Designing a minibinder against the anthranilate 1,2-dioxygenase small subunit

This site on the small subunit of Acinetobacter baylyi anthranilate 1,2-dioxygenase posed a mixed chemical problem. Exposed backbone groups lay among hydrophobic side chains, next to a helix bearing both acids and bases, so a binder had to cover greasy surface without stranding polar atoms. The structures and binding effects described here were computed and await experimental testing.

Target sequence: MSLELHFAVSQFLYKKAELCDNYDWDAYIDLYDEDSEYHIPQWIDDHNYVQDPNQGLSYIYYEDRSGLEDRVFRIRTGKAASATPLPRTQHNIHNVQVKTLEDGLIEAKVSWRTLYNRQGLEGCFYGRATYVLRPTEDSFRIRRQHSVLLNDKIDSVLDFYHV

Starting binder: RTLTVYDERRDRLYELDASQIPDDYVIIDVDIDRRGRRIEVIAERIDDDGSASFRQYYYFIRR

Predicted starting complex, target first:
């Protein structure tokens, strides 16, 4: 793993966090490939979470980018009650570990923590995530996001801007 | 236990297996994506301290 690749991947993930915290949805959506997969599994028990979204339930599972696009659409039209108003958020990405895969894609494993405040309800979602990134000329696109939430209590309706 | 969901946009009914939703949670929202491929169900429980807990469930619509 090169220092340049690690830096570039880290900067990309920090940019993703910034776009989300600023509600820059168009730029945020553009980070994802059109056929990208987005998965936040539910825990089955203390040590096991759903592995196959077809064989168990998930907090969120999108088989392509249209899921994120639909959520942004609902936010913009006022049809997402849990996002009216949106929470103020601070996304924190850390413990970035980068590896080149055999097909030239990039695997980034991270820890994440998102602090949020919505109408005086303060909280934190936190966990680990694995990103599969497709290199582009200048940057990357997200091919897959697998975000594991470690909280037991889900005290706000979970949405993409929490992870 | 089953949950019946009406897709107004397509005038279709779906029956979902809701057995995984715990009995002390109440369904508060159902959403069908614009392409009709998935259904998201949100359930809520009011905890003893007055705060809310949520569960979310994602269902595929088979073709």

Initially, the binder's fifth strand lay against the target around Leu57 to Tyr62 and Lys153 to Leu158, while an arginine-rich binder loop faced the target's Glu63, Asp64 and Asp70. Each trial made substitutions in the parent, the best binder so far.

Trial 1 changed arginine 35 to lysine, alanine 43 to valine, glutamine 56 to asparagine and phenylalanine 60 to isoleucine, and was predicted to stabilize the complex. The shorter Asn56 stopped packing against target Leu158 but kept a hydrogen bond to its backbone and contact with Tyr59. Lys35 lost the salt bridge to target Asp64, Ile60 drew away from target Tyr61, and Val43 made no steady contact. Binder Arg55 gained a hydrogen bond to the target's Asp152 backbone. No substitution could be credited separately, and all four entered the new parent.

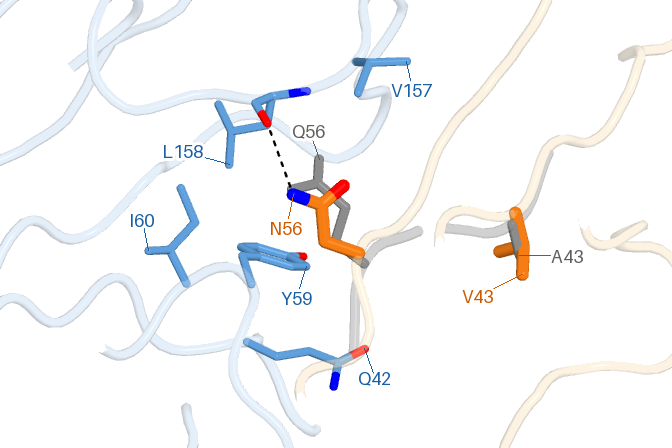
Glutamine 56 to asparagine and alanine 43 to valine, with old side chains gray, new ones orange, and target residues including Tyr59 and Leu158 blue. The close-ups each come from a single predicted structure, whose polar contacts are dashed; some don't hold up in repeat predictions, and the text doesn't count them.

In trial 2, arginine 34 to tryptophan with tyrosine 57 to leucine left predicted stability about the same. Trp34 abandoned the arginine's contacts with target Asp70 and Phe73, while the new leucine still rested on target Leu57. New hydrogen bonds to target Gln42 may have compensated. The parent was kept.

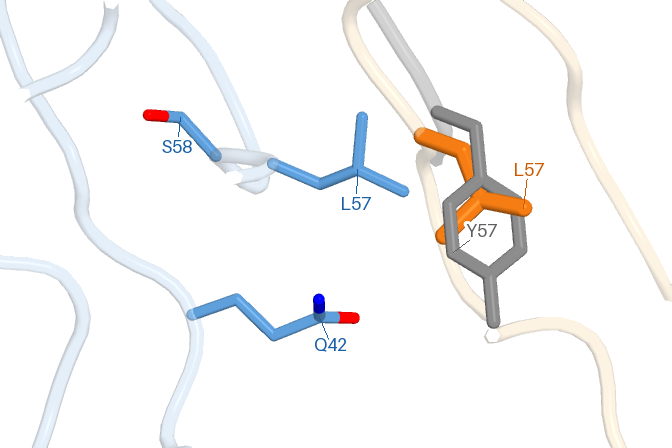
Tyrosine 57 to leucine, beside target Gln42, Leu57 and Ser58.

Aspartate 31 to glutamate, in trial 3, was predicted to be neutral. The longer acid kept its salt bridge to target Arg74, added one to Arg71 and no longer sat near the like-charged Asp70. This apparently better pairing brought no clear benefit and was not retained.

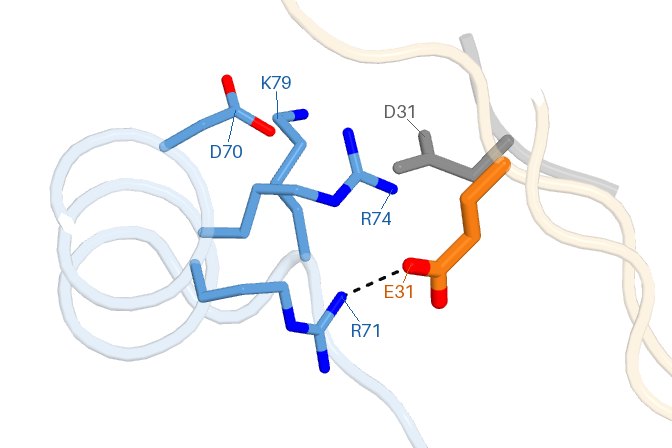
Aspartate 31 to glutamate, with target Asp70, Arg71 and Arg74.

Trial 4, glutamine 20 to threonine, made no appreciable difference to computed stability. Glutamine had rested against target Leu57, which the shorter threonine only grazed. Binder Tyr58 gained a backbone hydrogen bond with target Gly56 while Arg55 lost its bond to target Asp152, plausibly an even exchange. Gln20 stayed.

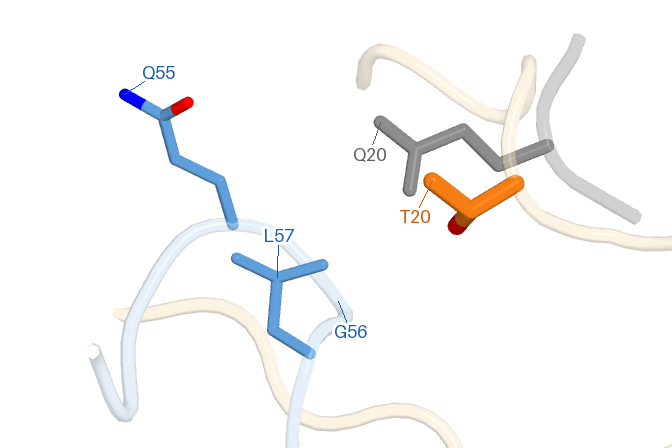
Glutamine 20 to threonine, near target Gln55, Gly56 and Leu57.

Changing aspartate 31 to arginine in trial 5 was predicted neither to stabilize nor to destabilize the complex. The salt bridge gave way to a positive charge beside target Arg71 and Arg74, with a hydrogen bond to Ser82. Since both acids and a base fared alike, charge here seemed to matter little. The parent stood.

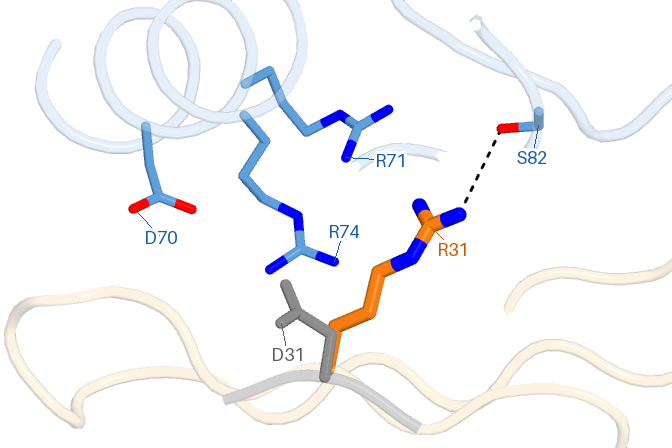
Aspartate 31 to arginine, with target Arg71, Arg74 and Ser82.

Trial 6 changed arginine 55 to tyrosine and was predicted to destabilize the complex. Tyrosine preserved the hydrogen bond to the target's Asp152 backbone but leaned on Ile154 instead of Tyr59. Arginine's long, cationic side chain may have suited that aromatic neighbour better, and it was kept.

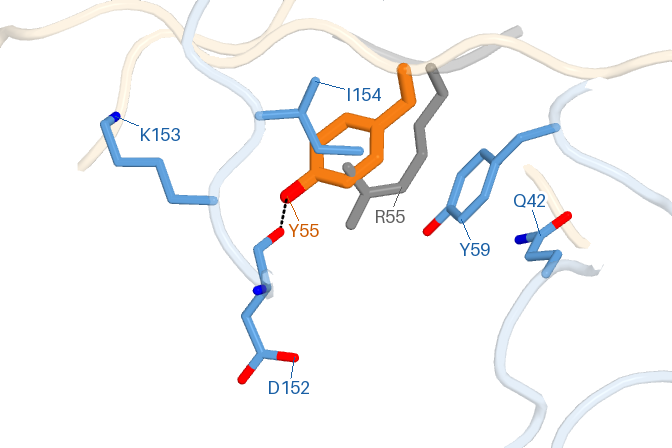
Arginine 55 to tyrosine, among target Tyr59, Asp152 and Ile154.

For arginine 38 to leucine with arginine 62 to leucine, trial 7, the prediction was a less stable complex. Position 38 exchanged a hydrogen bond to target Ser66 for packing against Tyr62, and binder position 62 had no steady contact either way. Binder Asn56 also slipped off target Tyr59. That loss, or reduced positive charge near an acidic patch, could have been responsible. Both substitutions were dropped.

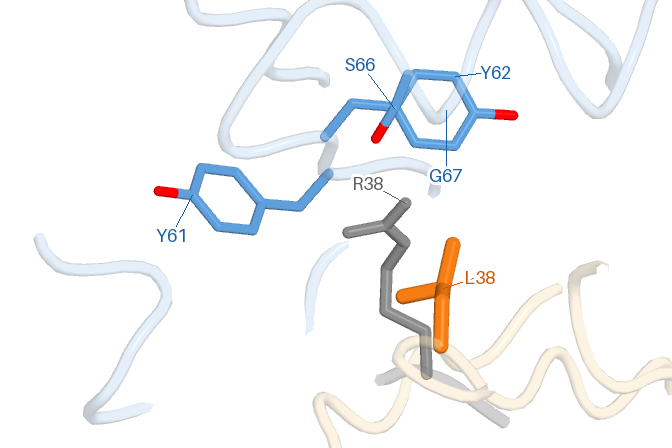
Arginine 38 to leucine, near target Tyr62 and Ser66.

Trial 8 combined aspartate 33 to glutamate, phenylalanine 54 to tyrosine, asparagine 56 to glycine and arginine 62 to lysine, a set predicted to destabilize the complex. Glu33 pressed a negative charge against target Asp70, and Gly56 lost the contacts with target Tyr59 and Leu158, though its backbone bonded to Gln42. Tyr54 added packing against target Ile154, while Lys62 only brushed the surface. The first two effects looked the likelier costs, and the set was discarded.

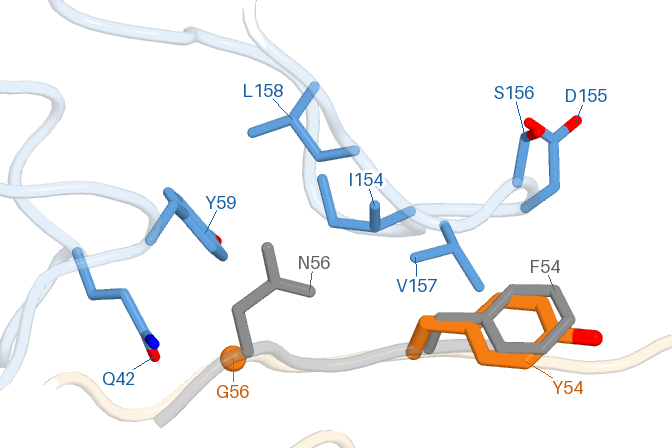
Phenylalanine 54 to tyrosine and asparagine 56 to glycine, with target Tyr59 and Ile154 to Leu158.

With arginine 37 to lysine in trial 9, modelled stability hardly moved. Lysine held the salt bridge to target Asp64 but lost the one to Glu63, suggesting that the latter was dispensable. The parent kept its arginine.

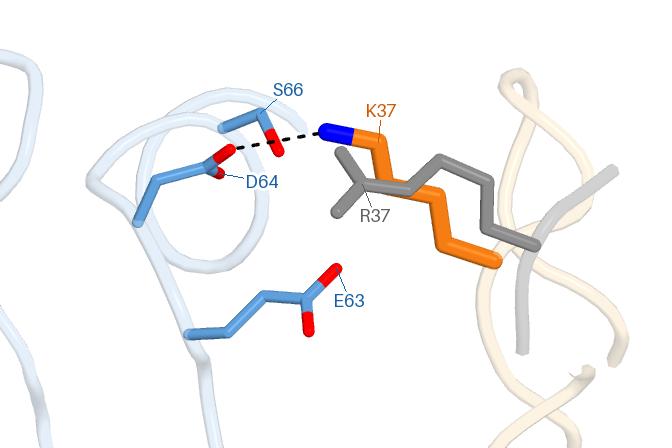
Arginine 37 to lysine, facing target Glu63 and Asp64.

Trial 10 made asparagine 56 to glycine alone, which was predicted to destabilize the complex. The hydrogen bond to the target's Leu158 backbone disappeared, and packing against Tyr59 dwindled to a touch. Glycine may also have loosened the strand. This isolated a cost that probably contributed in trial 8, and Asn56 remained.

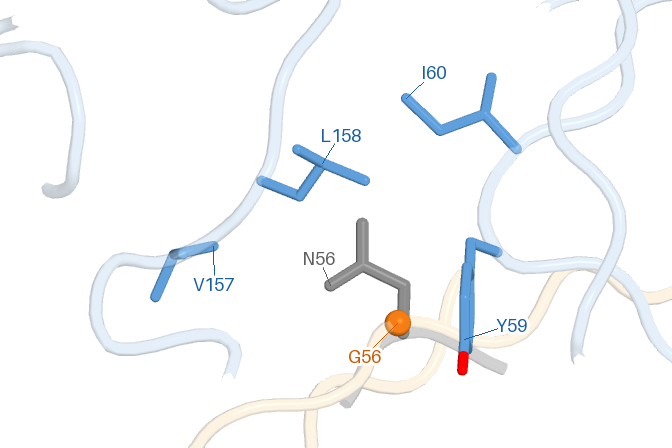
Asparagine 56 to glycine, beside target Tyr59 and Leu158.

Glutamate 40 to glycine, in trial 11, had little predicted effect. The glutamate had only skimmed target Arg71, so there was presumably little to lose when glycine made no steady contact. The substitution was not carried forward.

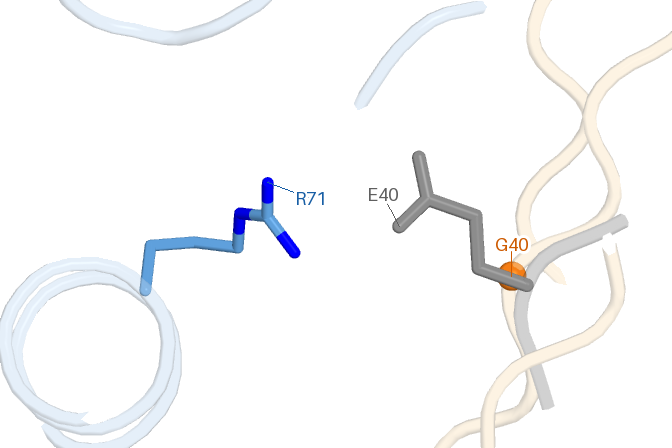
Glutamate 40 to glycine, near target Arg71.

In trial 12, serine 53 to threonine left the complex about as stable by prediction. Threonine retained the hydrogen bond to target Lys153 and, with its extra methyl, added packing there, but binder Ala52 lost its backbone bond to the same lysine. The parent was unchanged.

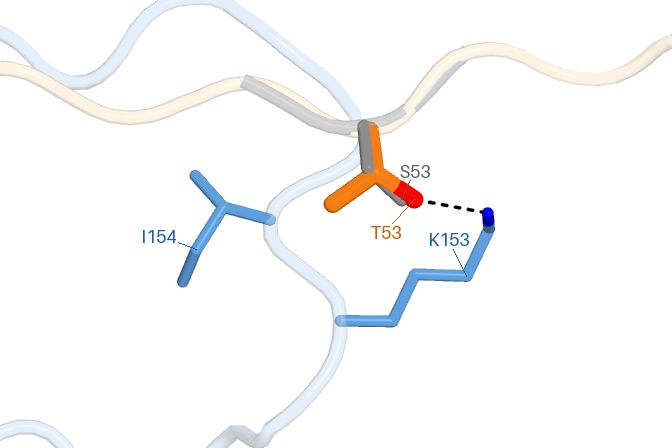
Serine 53 to threonine, with target Lys153 and Ile154.

Trial 13 joined glutamine 20 to leucine, glutamate 40 to threonine, phenylalanine 54 to tyrosine and asparagine 56 to glycine, and was predicted to destabilize the complex severely. The binder could not be placed reliably, so contacts offered no explanation. Gly56 had been unfavorable alone, but the larger loss could not be assigned to it. None was kept.

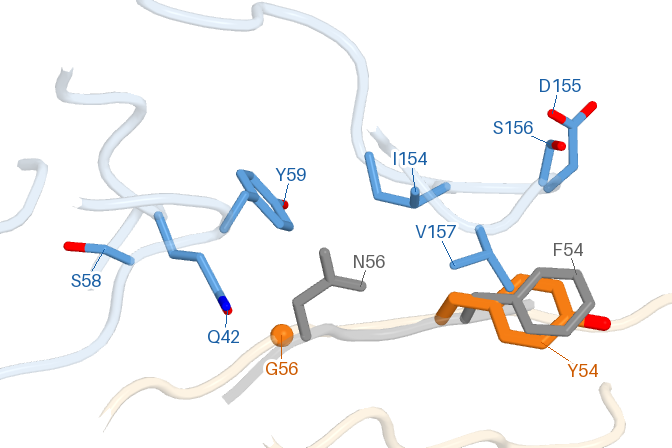
Phenylalanine 54 to tyrosine and asparagine 56 to glycine, with target Tyr59, Ile154 and Val157.

Arginine 34 to lysine with phenylalanine 54 to tyrosine, trial 14, gave a slight predicted destabilization. Lys34 still lay against target Asp70 and Phe73, but a backbone hydrogen bond replaced the salt bridge to Asp70. Tyr54 kept its backbone pairing with target Ile154 and added packing there. Either the lost charge pair or the added hydroxyl might have cost a little, and the parent stood.

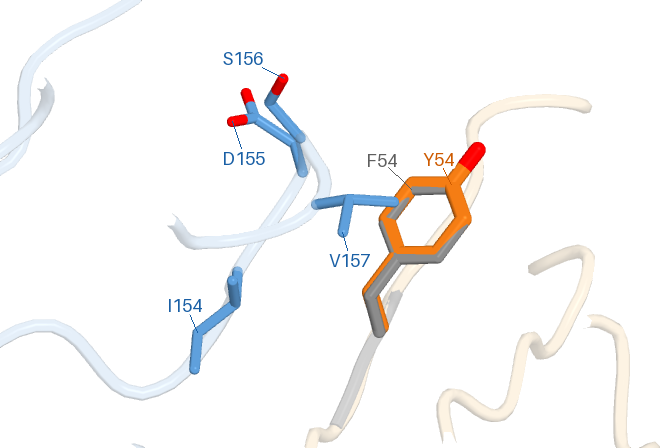
Phenylalanine 54 to tyrosine, against target Ile154 to Val157.

Trial 15 introduced arginine 37 to asparagine, isoleucine 42 to leucine, alanine 52 to tryptophan and phenylalanine 54 to threonine, and the predicted destabilization was large. No trustworthy bound arrangement emerged. In the parent, these positions had engaged target Glu63, Asp64 and Lys153 to Val157. Removing the ring at 54 or crowding position 52 were plausible but unseparated causes, and the set was rejected.

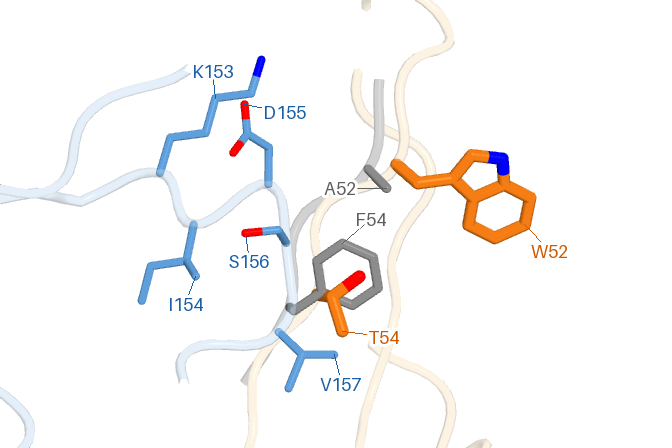
Phenylalanine 54 to threonine and alanine 52 to tryptophan, along target Lys153 to Val157.

In trial 16, arginine 34 to methionine and asparagine 56 to tryptophan were predicted to destabilize the complex greatly. The binder's position was again too uncertain for contacts to be read. Because losing Arg34 had been tolerated in trial 2, suspicion fell on the bulky indole, which may not have fitted where asparagine met target Tyr59 and Leu158. Neither was adopted.

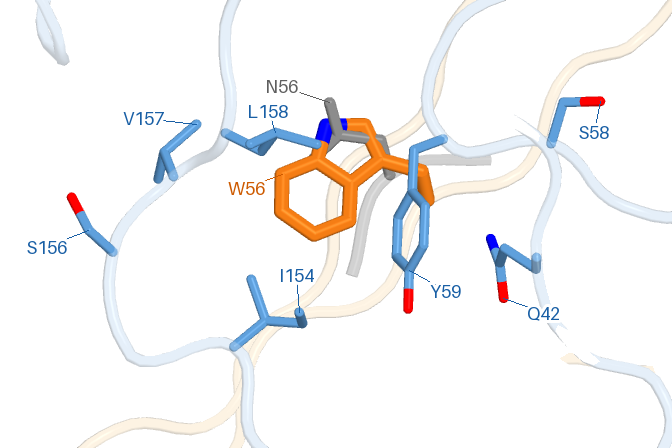
Asparagine 56 to tryptophan, among target Gln42, Tyr59 and Leu158.

Trial 17, aspartate 33 to glycine, was predicted to stabilize the complex slightly. Both residues merely grazed target Asp70, but binder Asp31 no longer sat close to that acid, binder Arg38 gained a salt bridge to it, and binder Asp29 paired with target Arg74. A less acidic, more flexible loop may have settled more comfortably. This became the parent.

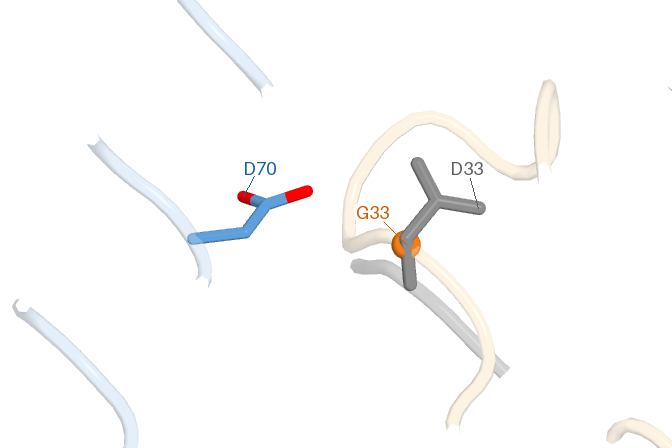
Aspartate 33 to glycine, near target Asp70.

Arginine 38 to alanine with tyrosine 58 to alanine, in trial 18, was predicted to stabilize the complex. Ala38 gave up every steady contact, including salt bridges to target Asp64 and Asp70. Where Tyr58 had lain against target Ile60 and Tyr62, Ala58 met Ile60 and Tyr61 and formed a backbone hydrogen bond with target Ser58. Less bulk may have let the main chains approach, although neither substitution was tested alone. Both were kept.

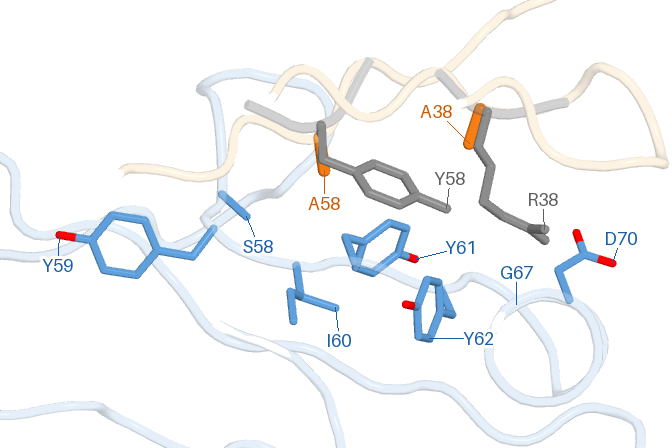
Tyrosine 58 to alanine and arginine 38 to alanine, with target Ser58 to Tyr62 and Asp70.

That design, carrying the substitutions of trials 1, 17 and 18, was the best overall. Its complex was predicted to be far more stable than the starting one, with moderate confidence in the modelled interface.

Final binder: RTLTVYDERRDRLYELDASQIPDDYVIIDVDIGRKGRAIEVIVERIDDDGSASFRNYAYIIRR

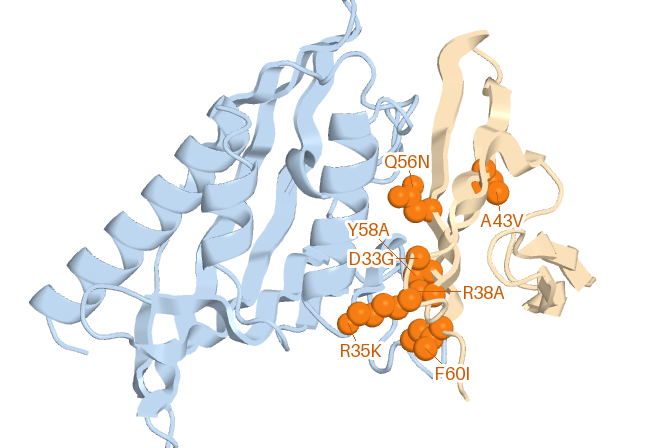
The final complex, with the target pale blue, the binder pale orange and side chains that differ from the start as orange spheres.

The predictions favored an interface carried by the binder's fifth strand and its hydrogen bonds to target backbone. Along it they favored an aromatic Phe54 over target Asp155 to Val157, a long cationic Arg55 and a compact amide at 56 against target Tyr59, and a small hydroxyl side chain at 53 for target Lys153. Small residues at binder positions 38 and 58 were favored as a pair, while support for Phe54 came only from combined substitutions. In the binder loop, the favored design kept basic residues at 34, 35 and 37 opposite the target's acids, with glycine replacing the acid at 33. The predictions argued against tyrosine at 55, glycine and probably bulky rings at 56, and expecting extra salt bridges alone to stabilize the complex.